The site on this cytoplasmic TorD family chaperone from Ferrimonas poses a mixed chemical problem. It is built mostly of loops, in which nonpolar side chains lie among acidic and basic ones, so a binder must cover greasy surface without stranding charges or backbone polar groups.

Target: MLNQDQLSQYQAQCNVLYHAIYFEPSDVMPDRLRAVDVVHSWPQTGAADARAAGLALLGEALAEDNDTLLPRLKRDFTELFIGPVELKVIPWGSPYLHEKRLLCGPSTQALVQFYQHYGILVTTQLNEPVDHIGLMLSVLSSLLEQEVDKQDGAALEVLRVLLAEHLLPWSPRFCDKLANAAQTPYYRGLALLITSVLEGLKQDLGVQPLSLQLFQ

Starting nanobody (VHH): QVQLQESGGGLVQAGGSLRLSCAASGNIFGFYFMGWYRQAPGKERELVAGIIVFRYTYYADSVKGRFTISRDNAKNTVYLQMNSLKPEDTAVYYCAVLRSPRGLKVGDIDYWGQGTQVTVSS

Backbone model:
Amino acid sequence: MLNQDQLSQYQAQCNVLYHAIYFEPSDVMPDRLRAVDVVHSWPQTGAADARAAGLALLGEALAEDNDTLLPRLKRDFTELFIGPVELKVIPWGSPYLHEKRLLCGPSTQALVQFYQHYGILVTTQLNEPVDHIGLMLSVLSSLLEQEVDKQDGAALEVLRVLLAEHLLPWSPRFCDKLANAAQTPYYRGLALLITSVLEGLKQDLGVQPLSLQLFQ
Amino acid sequence: QVQLQESGGGLVQAGGSLRLSCAASGNIFGFYFMGWYRQAPGKERELVAGIIVFRYTYYADSVKGRFTISRDNAKNTVYLQMNSLKPEDTAVYYCAVLRSPRGLKVGDIDYWGQGTQVTVSS
């Protein structure tokens, strides 16, 4: 059972990871992470080995000045998530879950219906599919915040289903690919921190992910 | 199966403009890539411009600043506005769609339009 402090810690972790992975790199996130001394202030929630390894890598990246760091982050982000020739790491769930590896497949439609059923609103700048890992982290953060506020278990039950059926079946593969493909300690560290948080939530909430065939 | 209907090609003098349209059967929201390639006589087909992963516009260096890609989701249509045309832009222009995030090499493309001729006279 998670207490209120642990819920707030996971909420903060998900929120940081959302902002770090979803948006194109700028000086904003590294400056914020340095300002809070993230390597030492990161909450102790999450799987410990991945957390320690992720923070070590993140600390290595943040030791560089932004004039050196940002060009490397922009290149890595582009090669990882944009292309133009080929994405190294696909950040949407659908291509992992369907044989033809299409965007907006049945799993995306199921996630949309799930969000509609529970009144979950996903704000996106670009009208993109809602199964982007960063957008799903933002929903985790929102549900955790709601549970901290209401403390009635309703948001936790929604979060448990989101993890079991919509995120955890493919997110470990995403995190493994990101950790292996990233060329900066910044993005490699983020892969490990996402692993830490999602494994921690799985364990602490007793979530049993669906066992689905993966195609990535 | 996606069908692509291209229009807007033709003959134009150097410095002129043309607007190409490509209408897709079905909703273009789910496409990884939709855009334009071109093939000049005796040359390989090359990527010109496109919309990648719903968010990023791409332009080949040879057309940056002169060509603009845009889309109208309600009409399932992508447009290529071609300004300041040069004789070197003469080619058959092909609309292209890729539904899954594999790559943008010619061999990776899922669906091609029939092609529309653009001829720029000096």

None of these binders has been made or assayed, and every structure and outcome is a computed prediction. Residues are numbered sequentially along each chain, without an antibody numbering scheme. Mutations are always in the binder, and each design is built on and compared with the best design so far.

The design p.Arg55His + p.Pro101Val comes out ahead in the prediction. In CDR3, Pro101 already rests against the target's Leu87, Ile90 and Pro95. Val101 also reaches Trp92 and Leu103 and forms a backbone hydrogen bond with the target's Arg101, plausibly using the amide hydrogen that proline lacks. In CDR2, His55 trades a salt bridge to the target's Glu128 for a hydrogen bond. Both mutations are kept, though their contributions cannot be separated.

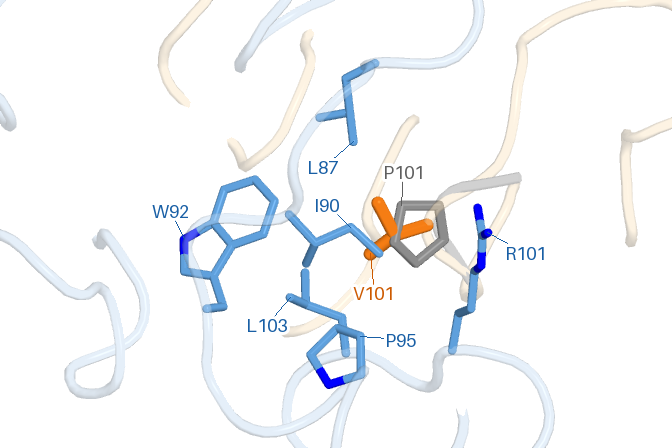
The p.Pro101Val site with target Leu87, Ile90, Trp92, Pro95, Arg101 and Leu103; in close-ups the old side chain is gray, the new one orange and target residues blue. Each close-up shows one of several predicted models, with close polar atoms joined by dashes; only those that persist from model to model count as bonds in the text.

Next, p.Gly30Leu + p.Gly103Arg underperforms in silico. Both glycines only graze the target, whereas Leu30 in CDR1 meets its Cys104 and Arg103 in CDR3 its Glu86. However, binder Tyr32 loses target Trp92, Val53 loses Pro129, and His55 loses its hydrogen bond, suggesting that the added bulk disturbs the fit.

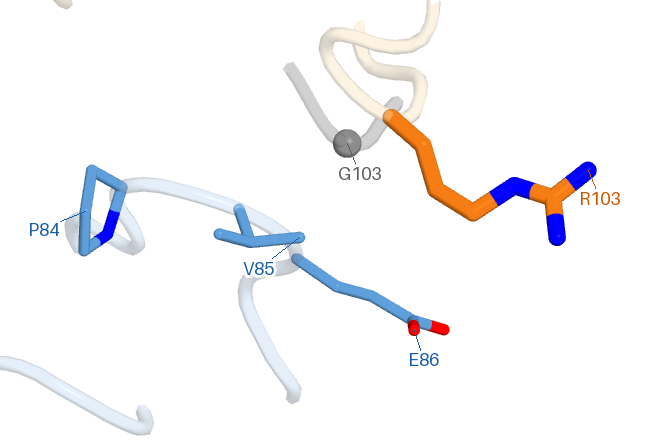
The p.Gly103Arg site with target Pro84, Val85 and Glu86.

The pair p.Ser100Trp + p.Val101Tyr is computed to be unfavorable. Trp100 lies against the target's Lys100 but gives up serine's hydrogen bond to that backbone. Tyr101 hydrogen-bonds to the target backbone from Val85 to Leu87, abandoning Ile90, Trp92, Pro95, Leu103 and the bond to Arg101. The ring may be too large for valine's niche.

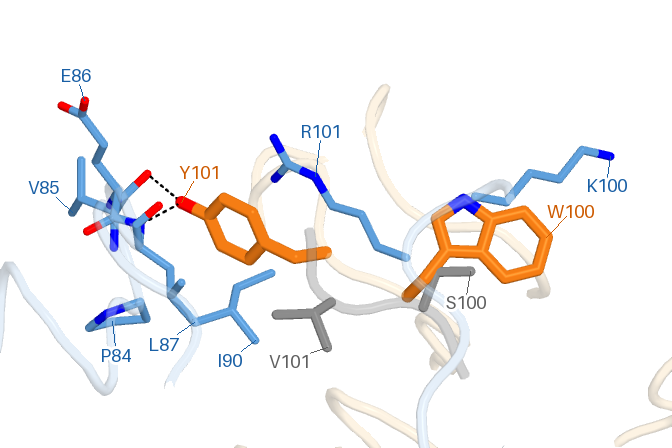
The p.Val101Tyr and p.Ser100Trp sites with target Val85, Glu86, Leu87 and Lys100.

With p.Tyr58Glu + p.Arg99Lys + p.Leu104Tyr, the design falls far behind in the prediction and has no reliable binding pose. Beforehand, binder Tyr58 and Leu104 both contact target Pro84, Leu104 also through a backbone hydrogen bond, while Arg99 is peripheral. Changing both partners of that proline may be the cause.

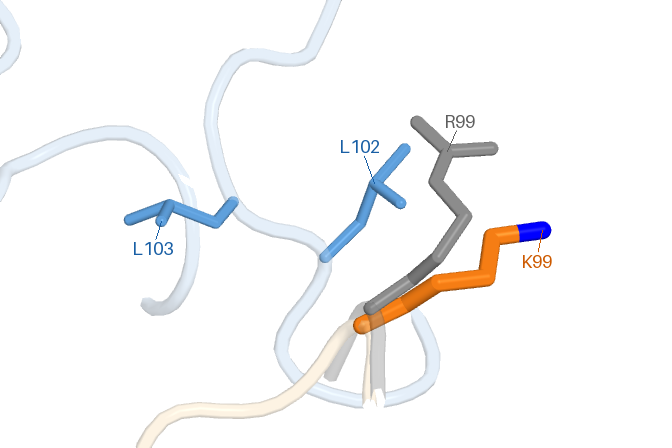
The p.Arg99Lys site, overlaid on the earlier design's pose, with target Leu102 and Leu103.

The combination p.Phe54Met + p.Tyr58Arg + p.Ser100Pro is computed to be strongly unfavorable, again without a dependable pose. It replaces the rings touching the target's Asn127 and Pro84. Proline also restricts the CDR3 backbone and cannot donate a hydrogen bond to target Lys100, making it a plausible but unproven culprit.

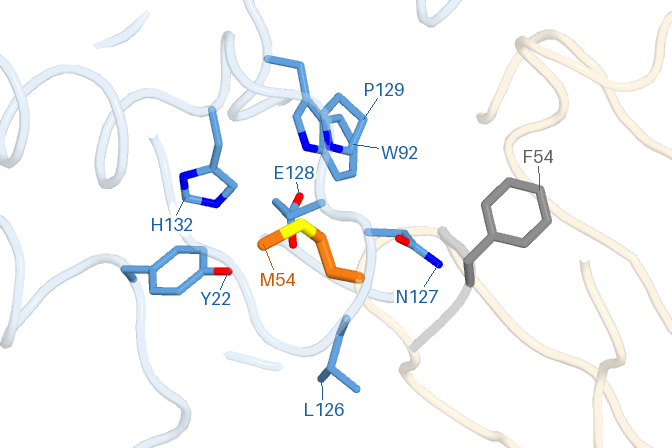
The p.Phe54Met site, overlaid on the earlier design's pose, with target Trp92, Leu126, Asn127, Glu128 and Pro129.

In silico, p.Phe29Trp + p.Tyr32Pro + p.Phe54Asp underperforms by a wide margin and cannot be placed with confidence. Both phenylalanines previously contact target Asn127, and CDR1's Tyr32 lies against target Leu87 and Trp92 while hydrogen-bonding to the Ile82 backbone. Proline is unlikely to replace that reach, and Asp54 might be repelled by the target's Glu128.

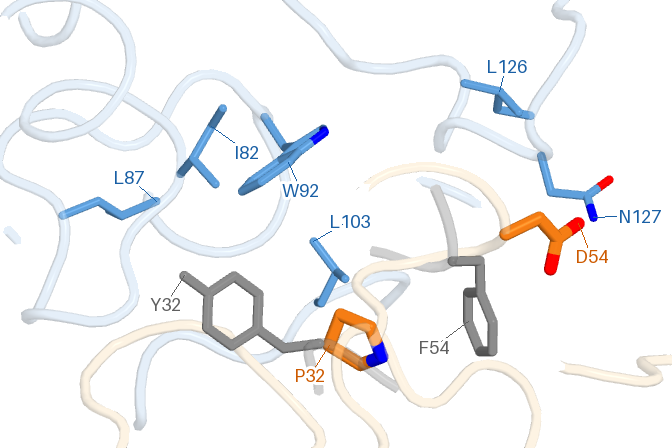
The p.Tyr32Pro and p.Phe54Asp sites, overlaid on the earlier design's pose, with target Ile82, Leu87, Trp92 and Asn127.

The design p.Ile52Ser + p.Tyr56Phe + p.Gly103Pro comes out far behind in the prediction, its pose uncertain. In CDR2, Ile52 and Tyr56 previously share target Ile82, with Tyr56 also covering Glu24 and Phe77. Serine offers less nonpolar surface, phenylalanine has no hydroxyl for the glutamate, and proline stiffens CDR3; any of these could matter.

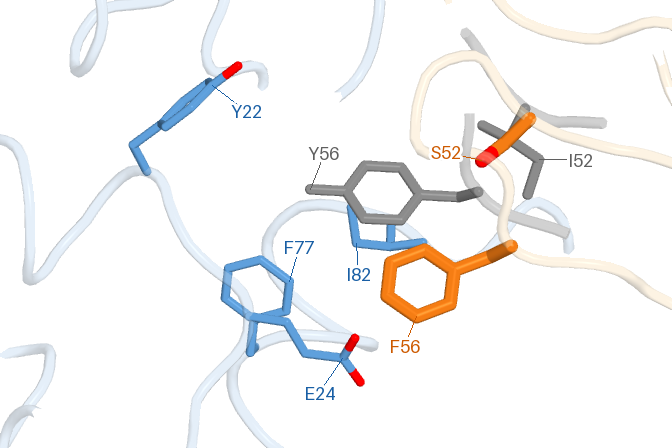
The p.Tyr56Phe and p.Ile52Ser sites with target Glu24, Phe77 and Ile82.

The pair p.Phe31Ile + p.Ile52Leu is computed to be favorable. Position 31 in CDR1 only brushes target Leu103 with either side chain, while Leu52 moves its contact from target Ile82 to Pro84. Binder Tyr56 gains a hydrogen bond to Glu24, although Val53 loses Pro129 and His55 its bond to Glu128. Repacking of CDR2 may explain the gain, and both mutations are carried forward.

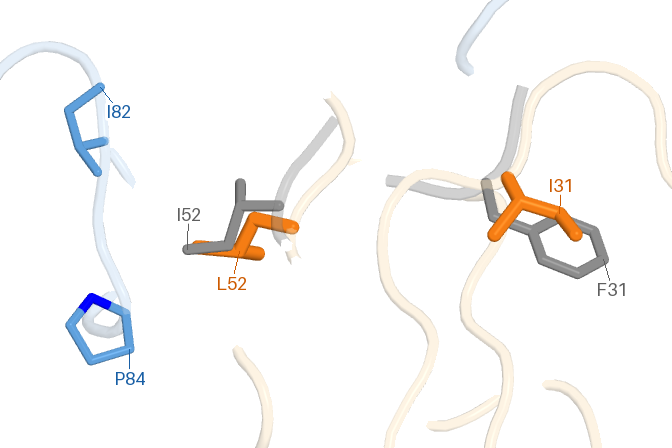
The p.Ile52Leu and p.Phe31Ile sites with target Ile82 and Pro84.

With p.Tyr32Leu + p.Tyr56Phe + p.Ser100Asp, the design underperforms badly in silico and yields no trustworthy pose. The mutations remove the ring lying on target Trp92 and Leu103 and the hydroxyl suited to Glu24, and put a charge where serine bonds to the Lys100 backbone. Phe56 again accompanies a large setback, though never alone.

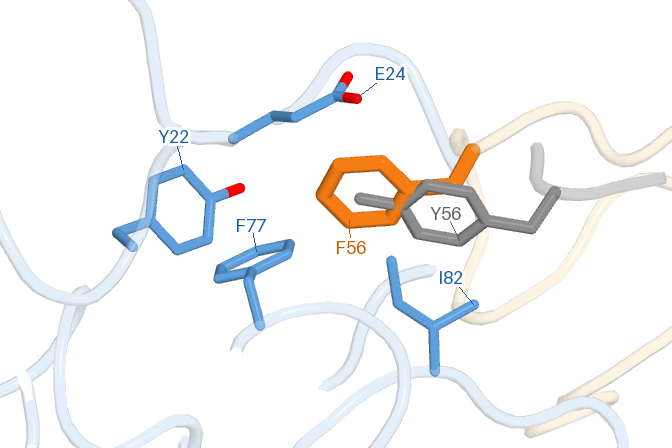
The p.Tyr56Phe site with target Tyr22, Glu24, Phe77 and Ile82.

The combination p.Phe54Ser + p.Tyr58Arg + p.Arg102Gly outperforms the best design so far in silico and replaces it. Arg58 keeps tyrosine's contact with target Pro84 and adds a hydrogen bond to its backbone, so arginine here probably did not cause the earlier loss of pose by itself. Ser54 largely withdraws from target Glu128, and binder Val53 regains Pro129. Position 102 in CDR3 remains marginal to the interface.

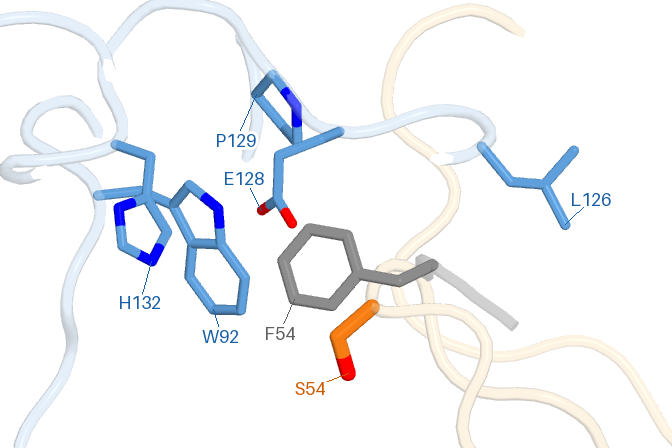
The p.Phe54Ser site with target Trp92, Leu126, Glu128 and Pro129.

For p.Ser100Glu + p.Gly102Thr, the computed effect is strongly unfavorable. Glu100 touches the target's Lys100 but loses the backbone hydrogen bond, and the opposite charges do not appear to compensate. Thr102 makes as little contact as glycine, and binder Phe29 loses target Cys104. These modest changes explain the size of the drop only in part.

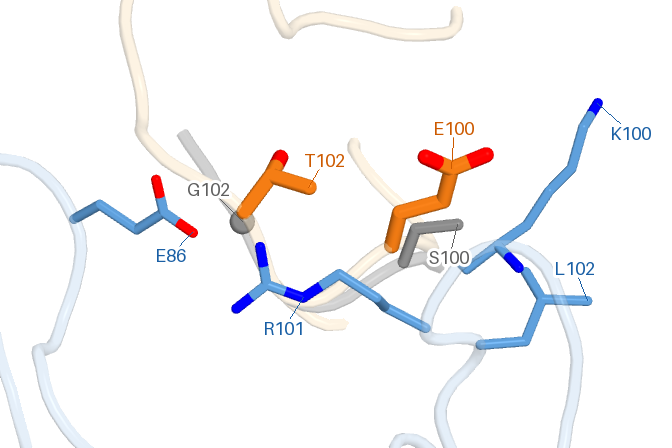
The p.Ser100Glu and p.Gly102Thr sites with target Glu86, Lys100, Arg101 and Leu102.

The double reversion p.Arg58Tyr + p.Gly102Arg comes out behind in the prediction. Tyr58 still contacts target Pro84 but hydrogen-bonds to the Ile82 backbone instead, and Arg102 only skims Glu86. Because Ser54 stays, the result suggests that Arg58, Gly102 or both contribute to the earlier gain.

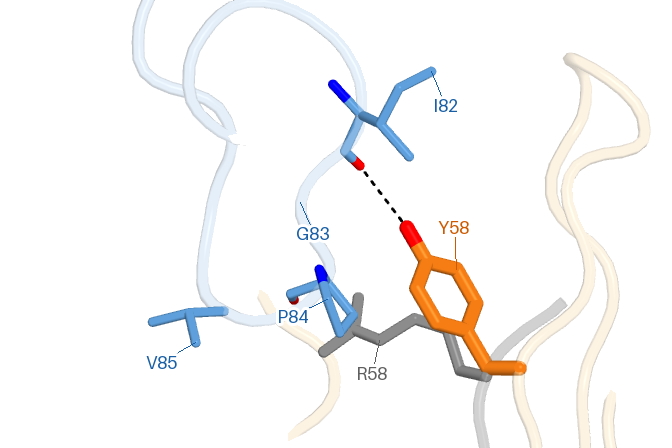
The p.Arg58Tyr site with target Ile82, Gly83, Pro84 and Val85.

The design p.Phe29Leu + p.Tyr32Phe + p.Val101Phe lands far behind in the prediction and adopts a different pose. Phe101 leaves valine's niche for the target's Val16, Met29, Arg32, Leu33 and Val36. Phe32 moves from target Trp92 to Val36, and Leu29 ends up at Glu145 and Asp149. A ring at 101 may again fit the original site poorly.

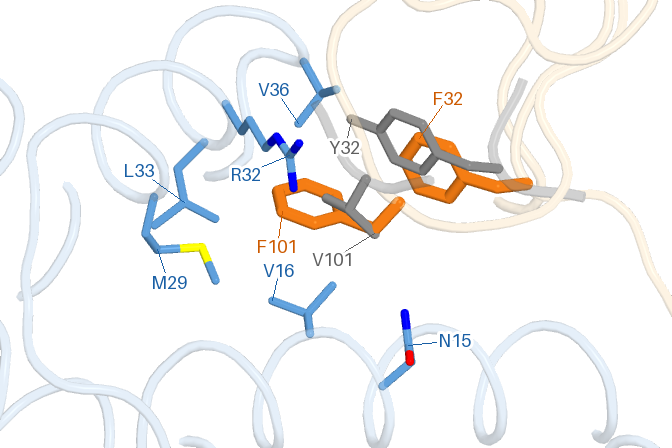
The p.Val101Phe and p.Tyr32Phe sites, with the old binder overlaid on the new pose, beside target Val16, Met29, Arg32, Leu33 and Val36.

Computed to be strongly unfavorable, p.Tyr32Arg + p.Ser54Tyr + p.Gly102Ser shifts the pose. Arg32 retains target Trp92, reaches Leu87 and bonds to the Ile82 backbone, while Ser102 stays peripheral. Tyr54 bonds to the target's Tyr22 backbone and takes up the Glu24, Phe77 and Ile82 patch, and binder Val53 is drawn off Trp92 and Leu103. The new contacts seem a poor exchange for that nonpolar packing.

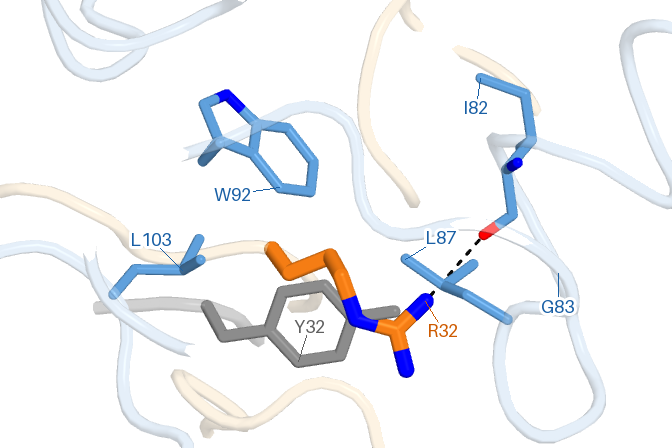
The p.Tyr32Arg site with target Ile82, Leu87, Trp92 and Leu103.

The combination p.Phe29Ser + p.Leu98Gln + p.Lys105Arg comes out ahead in the prediction and is retained. Ser29 gives up phenylalanine's contacts with target Cys104 and Gln109, and CDR3 positions 98 and 105 have no persistent target contact before or after. The contacts do not explain this gain.

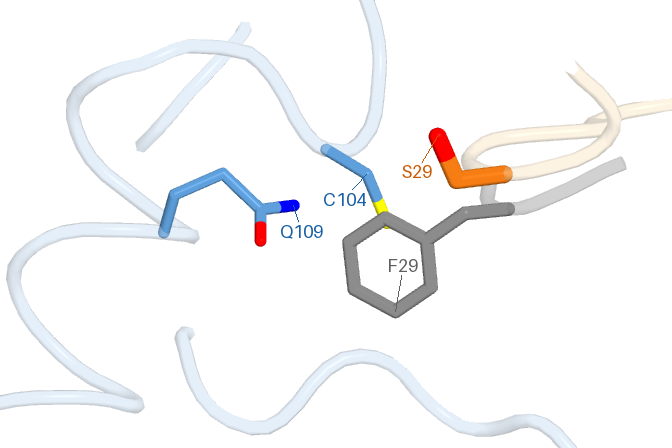
The p.Phe29Ser site with target Cys104 and Gln109.

With p.Tyr32Leu + p.Val53His + p.Val101Trp, the design underperforms severely in silico and has no credible pose. All three original residues contact target Trp92, and both valines also touch Leu103. Losing the tyrosine ring while adding a polar histidine and a bulky tryptophan probably disrupts this nonpolar cluster.

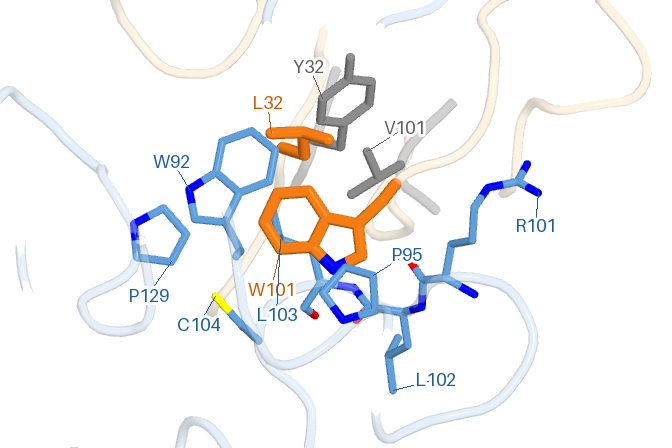
The p.Val101Trp and p.Tyr32Leu sites, overlaid on the earlier design's pose, with target Trp92, Pro95, Arg101 and Leu103.

The best design overall carries p.Phe29Ser + p.Phe31Ile + p.Ile52Leu + p.Phe54Ser + p.Arg55His + p.Tyr58Arg + p.Leu98Gln + p.Pro101Val + p.Arg102Gly + p.Lys105Arg. It comes out far ahead of the start in the prediction, with a confidently modelled interface.

Final nanobody: QVQLQESGGGLVQAGGSLRLSCAASGNISGIYFMGWYRQAPGKERELVAGILVSHYTRYADSVKGRFTISRDNAKNTVYLQMNSLKPEDTAVYYCAVQRSVGGLRVGDIDYWGQGTQVTVSS

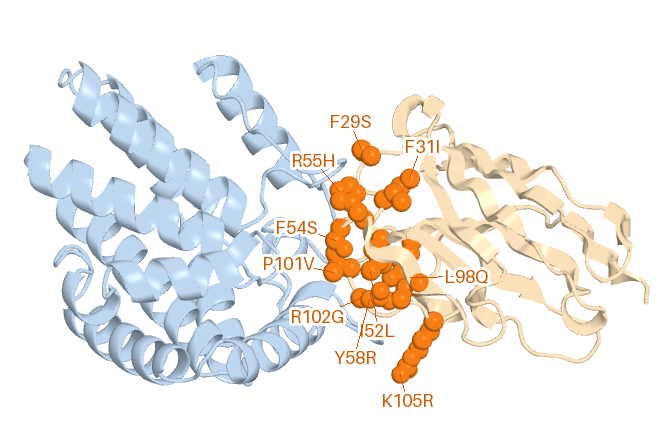
The final complex, with the target pale blue, the binder pale orange and side chains that differ from the start as orange spheres.

The predictions favor compact nonpolar side chains around the target's Trp92. Binder Val101 sits among Leu87, Ile90, Trp92, Pro95 and Leu103 and pairs its backbone with target Arg101, while Val53 spans Trp92, Leu103 and Pro129, and Tyr32 adds a ring against Trp92. Around this center they favor hydrogen-bonding residues: Tyr56 for target Glu24, with its ring on Ile82; Arg58 for the Pro84 backbone; His55 for the Leu126 backbone; and framework Asn73 for Asn127. Positions 29 and 54 can be small and polar.

The predictions disfavor designs that put an aromatic ring at binder position 101, replace Tyr32, Tyr56 or Ser100, or substitute Gly103. Because every design changes several residues together, these are recurring patterns, and none is an isolated single-residue effect.